The site on this target, an antitoxin Xre/MbcA/ParS-like toxin-binding domain-containing protein from Betaproteobacteria, posed a problem of mixed chemistry. A binder had to cover aromatic and aliphatic side chains while accommodating both acidic and basic neighbors. The starting design was an 85-residue minibinder that met this surface with two helices. All structures and outcomes below were computed, so they are plausible estimates and not measurements.

Target sequence: MVGSELIVQRVEGKLAKKHSIRAQAEADLLRLIEKIIQESGDAESFNASAWLKRWLAAPNPALNAATPNSYMGTKEGRSLVAGLLEKMQSGAFA

Starting binder, the initial lead: NEERERELYEIFQEIYQFLSKKLQKIKNFLIKILEKIVKKSPSLSKKEKEKILKYKKKKIKQKVFIIQLRMIDYFHKEYKKEAKQ

In silico complex, binder last:
Amino acid sequence: MVGSELIVQRVEGKLAKKHSIRAQAEADLLRLIEKIIQESGDAESFNASAWLKRWLAAPNPALNAATPNSYMGTKEGRSLVAGLLEKMQSGAFA
Amino acid sequence: NEERERELYEIFQEIYQFLSKKLQKIKNFLIKILEKIVKKSPSLSKKEKEKILKYKKKKIKQKVFIIQLRMIDYFHKEYKKEAKQ
């Protein structure tokens, strides 16, 4: 019994950590957008959080019509998605 | 329905990509003009010119980025409106 509960607790802890890592990656993307908006001097309302949510959920041609959300579960995928936003900043398509 | 939604999405993405390419050309042109104006200044040192160019290029790129975000959002909303019909 004790061993079974420890295994379940470890699995639940690993799942919670994966969700936290993804949430932190999304927050980092949001901070990138918000920093650019702040530095640009645009005081006009722009809901960066809502925009990012829609962008992450939409098919993206750079991902062969897959969504950025579908890549957020792995470290490599999170780096790929962040790179798409950074390429937009330099003038590449995303 | 999924095929129709994908085709509508692709149409709006093609329009966005065309406009984004035009926006990038305008950005590059503005940067070239900025470089010519700064290089012609007789009162600025080389370091002052480099600092001004770096700052102003950054501002131009940031404005273009925000315009791109607004365009993506506009076409995504238009795509969703057509997909619901």

The first variant carried Gln24→Leu/Lys63→Asn. Binder Gln24 had rested on target Gly91, while binder Lys63 had formed a salt bridge with target Asp42 and a hydrogen bond to the backbone of target Ser40. The pair was disfavored by the calculation. Leu24 added contact with target Phe93, but Asn63 only grazed the lysine's partners. The lost polar bonds were the likelier cause, although neither mutation was tested alone.

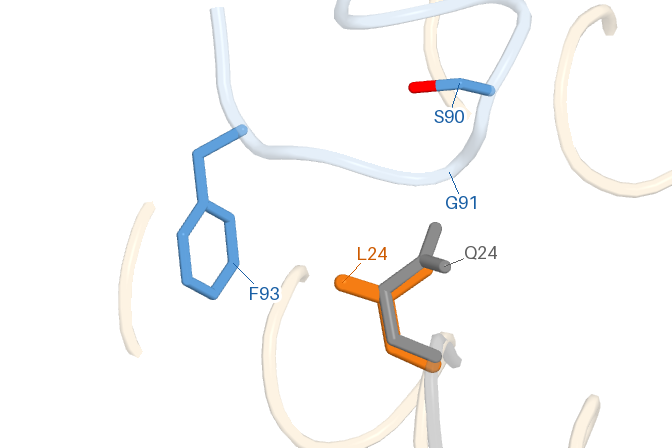
Gln24→Leu, with the old side chain in gray, the new one in orange, and target Ser90, Gly91 and Phe93 in blue. These views use one predicted model apiece and draw its polar contacts as dashes; only those that persist from model to model count as bonds in the text.

In Tyr9→Trp/Ser20→Ile/Ala83→Leu, only the tyrosine had made steady contact, lying against target Pro59 and Pro61 and hydrogen-bonding to the Pro59 backbone. The variant scored about level with the current lead and was not kept. Trp9 traded that bond for packing on target Asn60 and Ala65, and Ile20 reached target Phe93. Losses elsewhere, including the bond from binder Lys63 to target Ser40, may have offset the added packing.

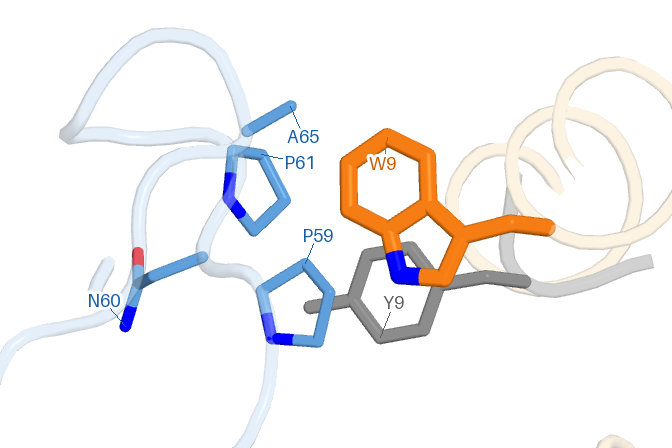
Tyr9→Trp beside target Pro59, Asn60, Pro61 and Ala65.

Next came Lys21→Arg/Gln62→Tyr/Ile66→Val. Lys21 had no steady partner, Gln62 had touched target Ile36 and hydrogen-bonded to target Glu39, and Ile66 had lain against target Ile37 and Asp42. The result was a predicted loss. The binder adopted a different pose, with Tyr62 skimming target Ala43 and Phe46, and Val66 resting on the latter. A bulky ring may have fitted poorly at position 62, but its effect was not isolated.

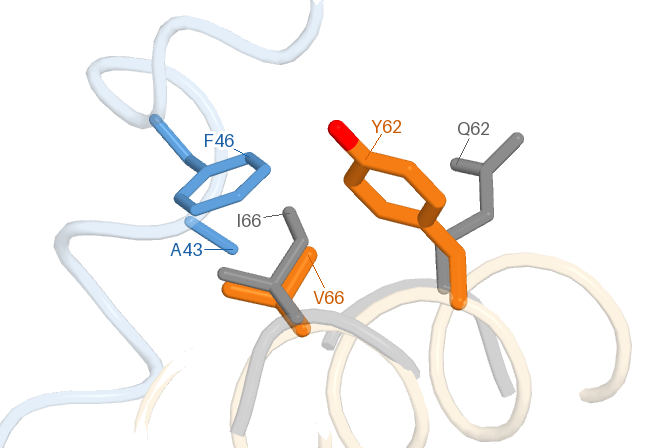
Gln62→Tyr/Ile66→Val with target Ala43 and Phe46, the old binder superimposed on the new pose.

Gln24→His changed only the residue lying against target Gly91. Predicted affinity was essentially unchanged. Histidine kept the same contact, apparently offering nothing beyond what glutamine supplied.

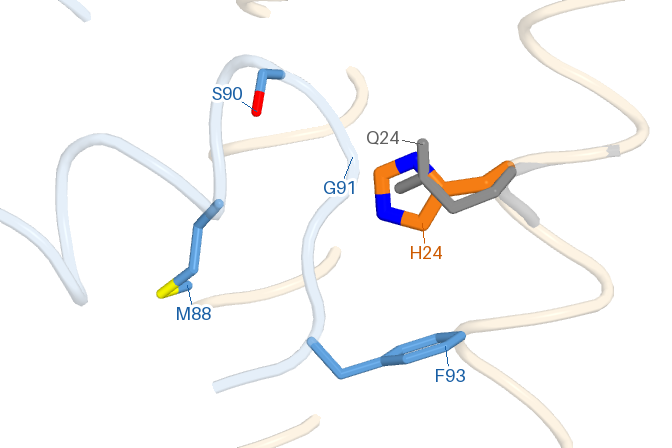
Gln24→His near target Met88, Ser90, Gly91 and Phe93.

Lys77→Gln removed a positive charge that had sat close to another, target Arg54. The calculation was indifferent to the change. Gln77 made only glancing contact with the arginine, and the result suggested that the original repulsion had cost little.

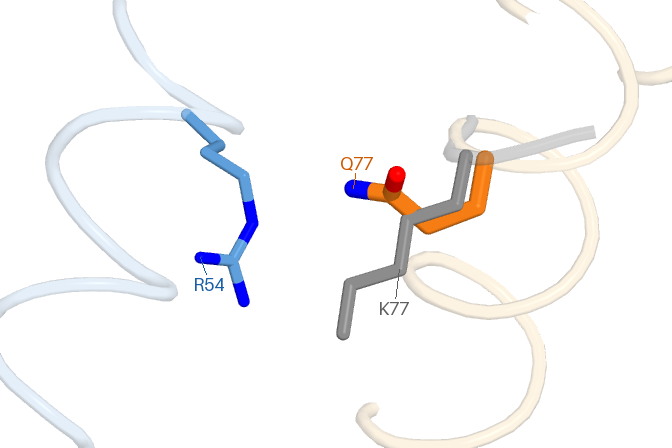
Lys77→Gln opposite target Arg54.

Leu69→Tyr replaced a leucine that had nestled against target Phe46 and Trp51, its backbone hydrogen-bonded to the latter. This variant scored far below the current lead. Tyr69 kept those contacts, reached target Met88 and hydrogen-bonded to target Gln89, but the pose changed. The larger ring probably could not fit the original arrangement, and extra contacts did not compensate.

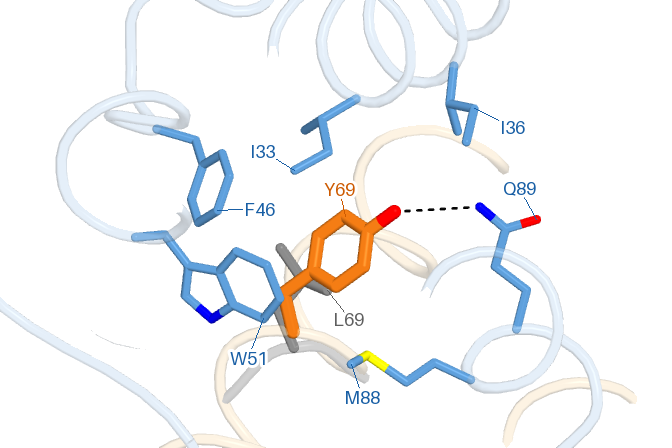
Leu69→Tyr among target Ile33, Ile36, Phe46, Trp51, Met88 and Gln89, the old binder superimposed on the new pose.

Arg70→Leu altered another neighbor of target Phe46. The mutation was expected to reduce affinity. Leucine still touched the ring, though in a different binding pose, which hinted that this position needed a longer or charged side chain.

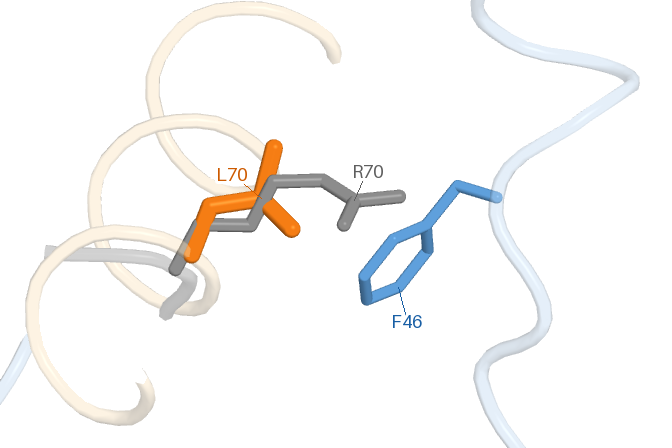
Arg70→Leu with target Phe46, the old binder superimposed on the new pose.

Gln68→Phe/Lys77→Glu replaced a glutamine that had brushed target Met88 and Ala92 and reversed the charge near target Arg54. The variant was inferior by the score. Phe68 packed against target Met88 and Phe93, while Glu77 formed no salt bridge. Binder Ile72 lost its contacts with target Trp51 and Met88, so the new ring may have disrupted existing packing.

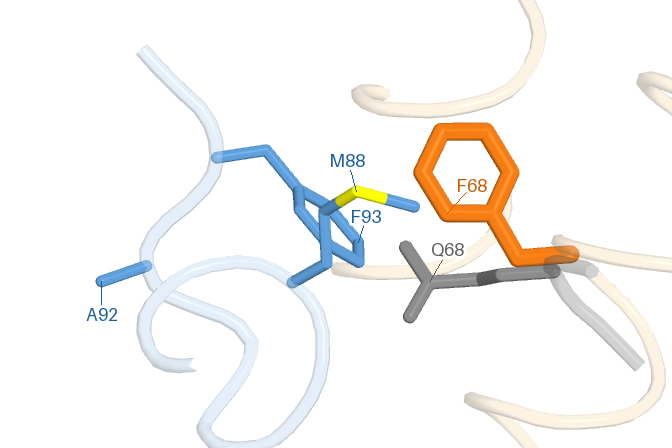
Gln68→Phe beside target Met88, Ala92 and Phe93.

Tyr9→His shortened the residue that had covered target Pro59 and Pro61. Neither a gain nor a loss was predicted. His9 lost the backbone hydrogen bond and scarcely reached Pro59, implying that the tyrosine's hold on this target loop contributed little.

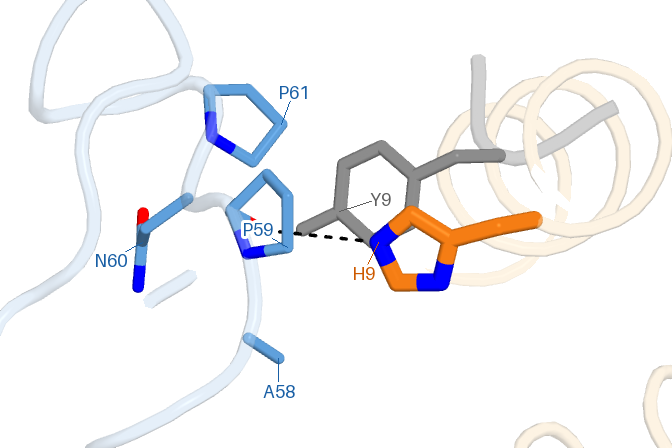
Tyr9→His near target Ala58, Pro59, Asn60 and Pro61.

Tyr9→Trp/Phe65→Tyr/Leu69→Val changed that loop contact along with two hydrophobic residues. Phe65 had sat among target Ile36, Met88 and Gln89, and Leu69 against target Phe46 and Trp51. The predicted loss was large. The binder could not be placed reliably, leaving no contacts to interpret. Because Trp9 had been tolerated earlier, suspicion fell on the added hydroxyl at 65, the shorter side chain at 69, or both.

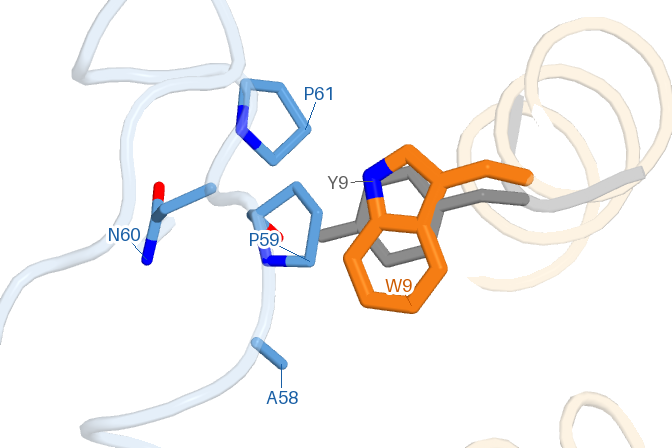
Tyr9→Trp with target Ala58, Pro59, Asn60 and Pro61, the variant superimposed on the earlier design's pose.

Ser20→Leu/Gln62→Ala replaced a serine without a steady partner and the glutamine that had engaged target Ile36 and Glu39. The calculation favored this variant, which became the current lead. Leu20 reached target Phe93, and Ala62 sat against target Ile36, Glu39 and Ser40. Target Glu39 lost its polar bonds to binder residues 58, 59 and 62, so close packing of a small, helix-favoring residue may have been worth more than those bonds. The two mutations' contributions could not be separated.

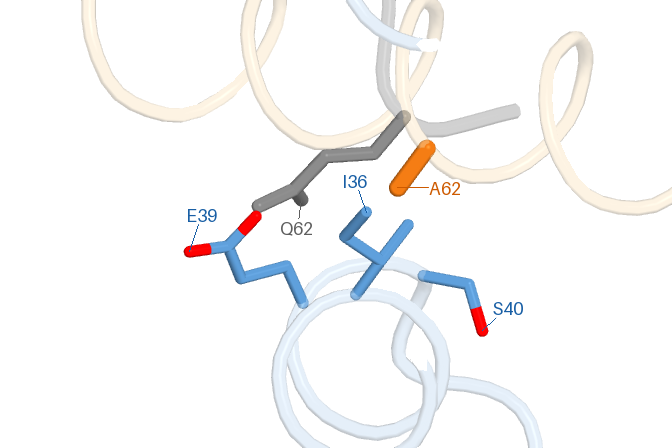
Gln62→Ala against target Ile36, Glu39 and Ser40.

On that background, Gln17→Glu/Lys58→Leu/Lys77→Ile changed residues that had lain next to target Phe93, Glu39 and Arg54, respectively. The combination was expected to enhance affinity and was carried forward. Leu58 spanned target Glu39 and Phe93, whereas Glu17 and Ile77 made no steady contact. Binder Leu20 lost its hold on target Phe93, but binder Lys27 and Lys61 gained hydrogen bonds to the target backbone across Gly91, Ala92 and Phe93. A better-seated target C-terminus was a plausible explanation, though no single mutation could be credited.

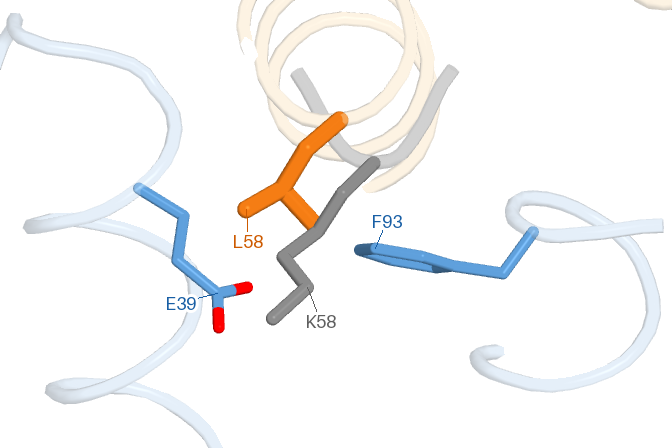
Lys58→Leu with target Glu39 and Phe93.

Gln24→Phe replaced a residue that by then only grazed target Gly91 and Ala92. It scored above the current lead and took its place. Phe24 packed against both residues, probably because their minimal side chains left room for a broad, flat ring. The smaller, more polar histidine had made no difference here, albeit in an earlier background.

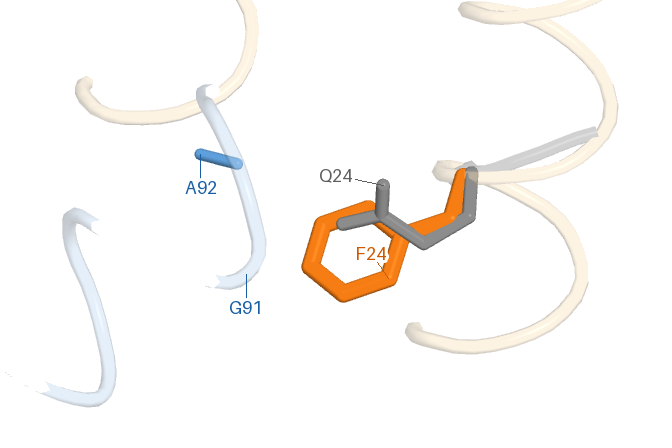
Gln24→Phe beside target Gly91 and Ala92.

Lys61→His/Lys63→Ser/Ile66→His altered the second helix. Lys61 had bonded to the backbone of target Phe93, Lys63 had held target Ser40 and Asp42, and Ile66 had touched target Ile37 and Phe46. The variant was strongly disfavored. No dependable pose emerged, so the cause remained uncertain, but removing both lysines' bonds while placing a polar ring on a hydrophobic patch was plausibly too disruptive.

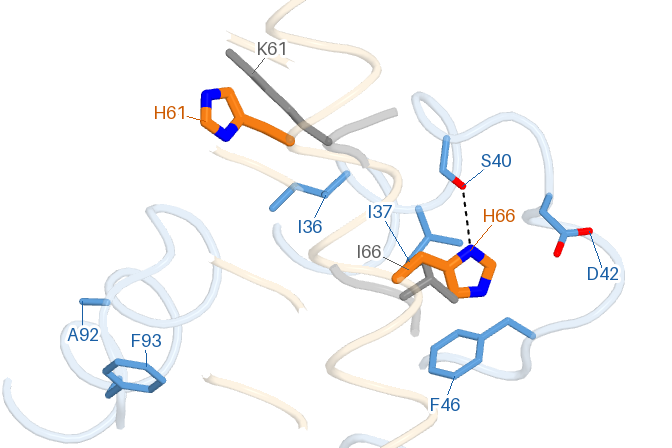
Lys61→His/Ile66→His with target Ile36, Ile37, Ser40, Asp42, Phe46, Ala92 and Phe93.

Lys27→Met/Lys63→Tyr exchanged two lysines, the first hydrogen-bonded to the backbone of target Gly91, Ala92 and Ala94, the second paired with target Asp42. A large predicted loss followed. Met27 made no steady contact, and binder residues 24, 58 and 61 also lost interactions with the target's C-terminus. Tyr63 kept the bond to target Ser40 but could not form the salt bridge. One or both ammonium groups therefore appeared important.

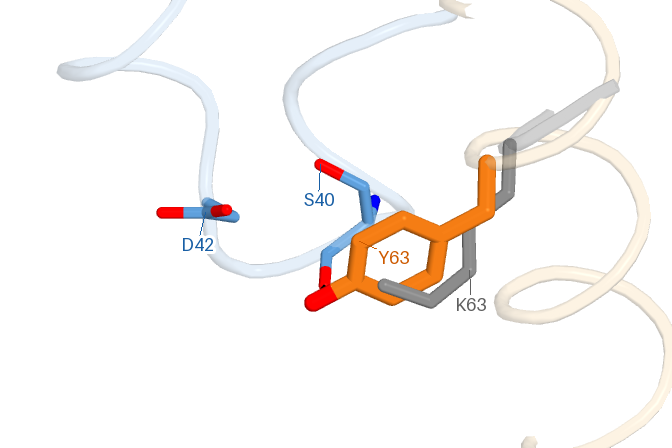
Lys63→Tyr beside target Ser40 and Asp42.

Arg70→Lys changed a residue that lay on target Phe46 and, in the current lead, also bonded to the backbone of target Ser45. The two designs scored about the same, and arginine was retained. Lys70 kept the packing without the bond. Together with the leucine result, this suggested that length or positive charge mattered more than that hydrogen bond.

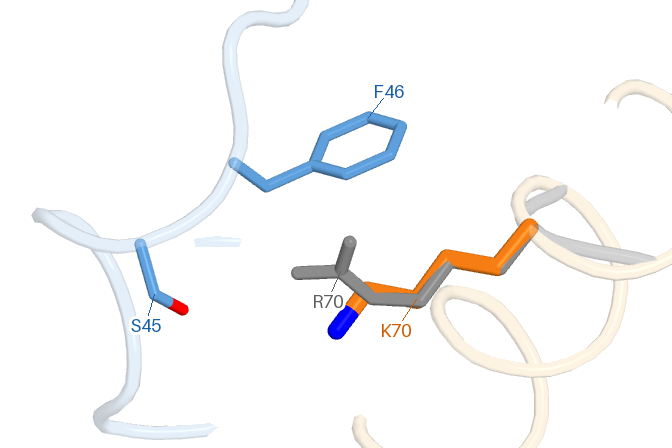
Arg70→Lys near target Ser45 and Phe46.

Phe65→Val removed a ring surrounded by target Ile36, Met88, Gln89, Ala92 and Phe93. The variant scored below the current lead. Valine no longer reached target Met88 or Ala92, and binder Lys27 and Lys61 lost bonds to target Gly91 and Phe93, respectively. The ring probably both filled this hollow and helped position the target's C-terminus.

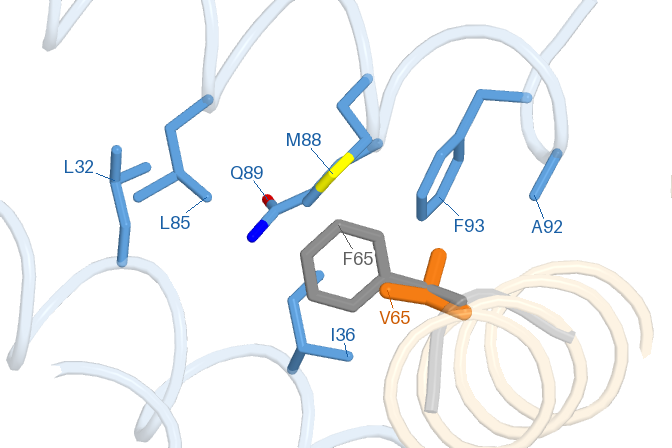
Phe65→Val among target Leu32, Ile36, Leu85, Met88, Gln89, Ala92 and Phe93.

The best design overall carried Gln17→Glu/Ser20→Leu/Gln24→Phe/Lys58→Leu/Gln62→Ala/Lys77→Ile. It was far superior to the start by the score, and its interface was predicted with confidence.

Final binder: NEERERELYEIFQEIYEFLLKKLFKIKNFLIKILEKIVKKSPSLSKKEKEKILKYKKLKIKAKVFIIQLRMIDYFHIEYKKEAKQ

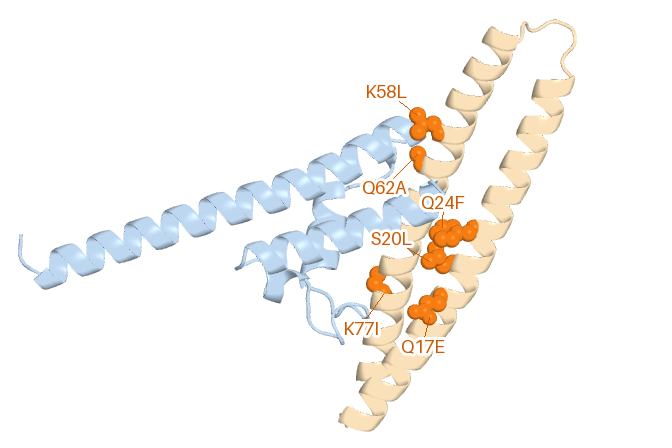
The final complex, with the target in pale blue, the binder in pale orange and the side chains that differ from the start as orange spheres.

Overall, the predictions favored a closely fitted hydrophobic face on the binder's second helix: Phe65 against target Ile36 and Met88, Leu69 against target Phe46 and Trp51, and Ile66 and Ile72 alongside. At the target's C-terminus they favored a nonpolar aromatic ring at binder position 24, and beside target Phe46 a long, positively charged residue at 70. Evidence from combined mutations also supported alanine at binder position 62, leucine at 58, lysines at 27 and 61 to bond with the target's C-terminal backbone, and lysine at 63 to pair with target Asp42. Binder positions 9 and 77 were comparatively tolerant. The calculation argued against enlarging binder Leu69 to tyrosine, shrinking Phe65 or placing leucine at 70 and, less certainly, against rings at 62, 66 or 68 and removal of the bonding lysines.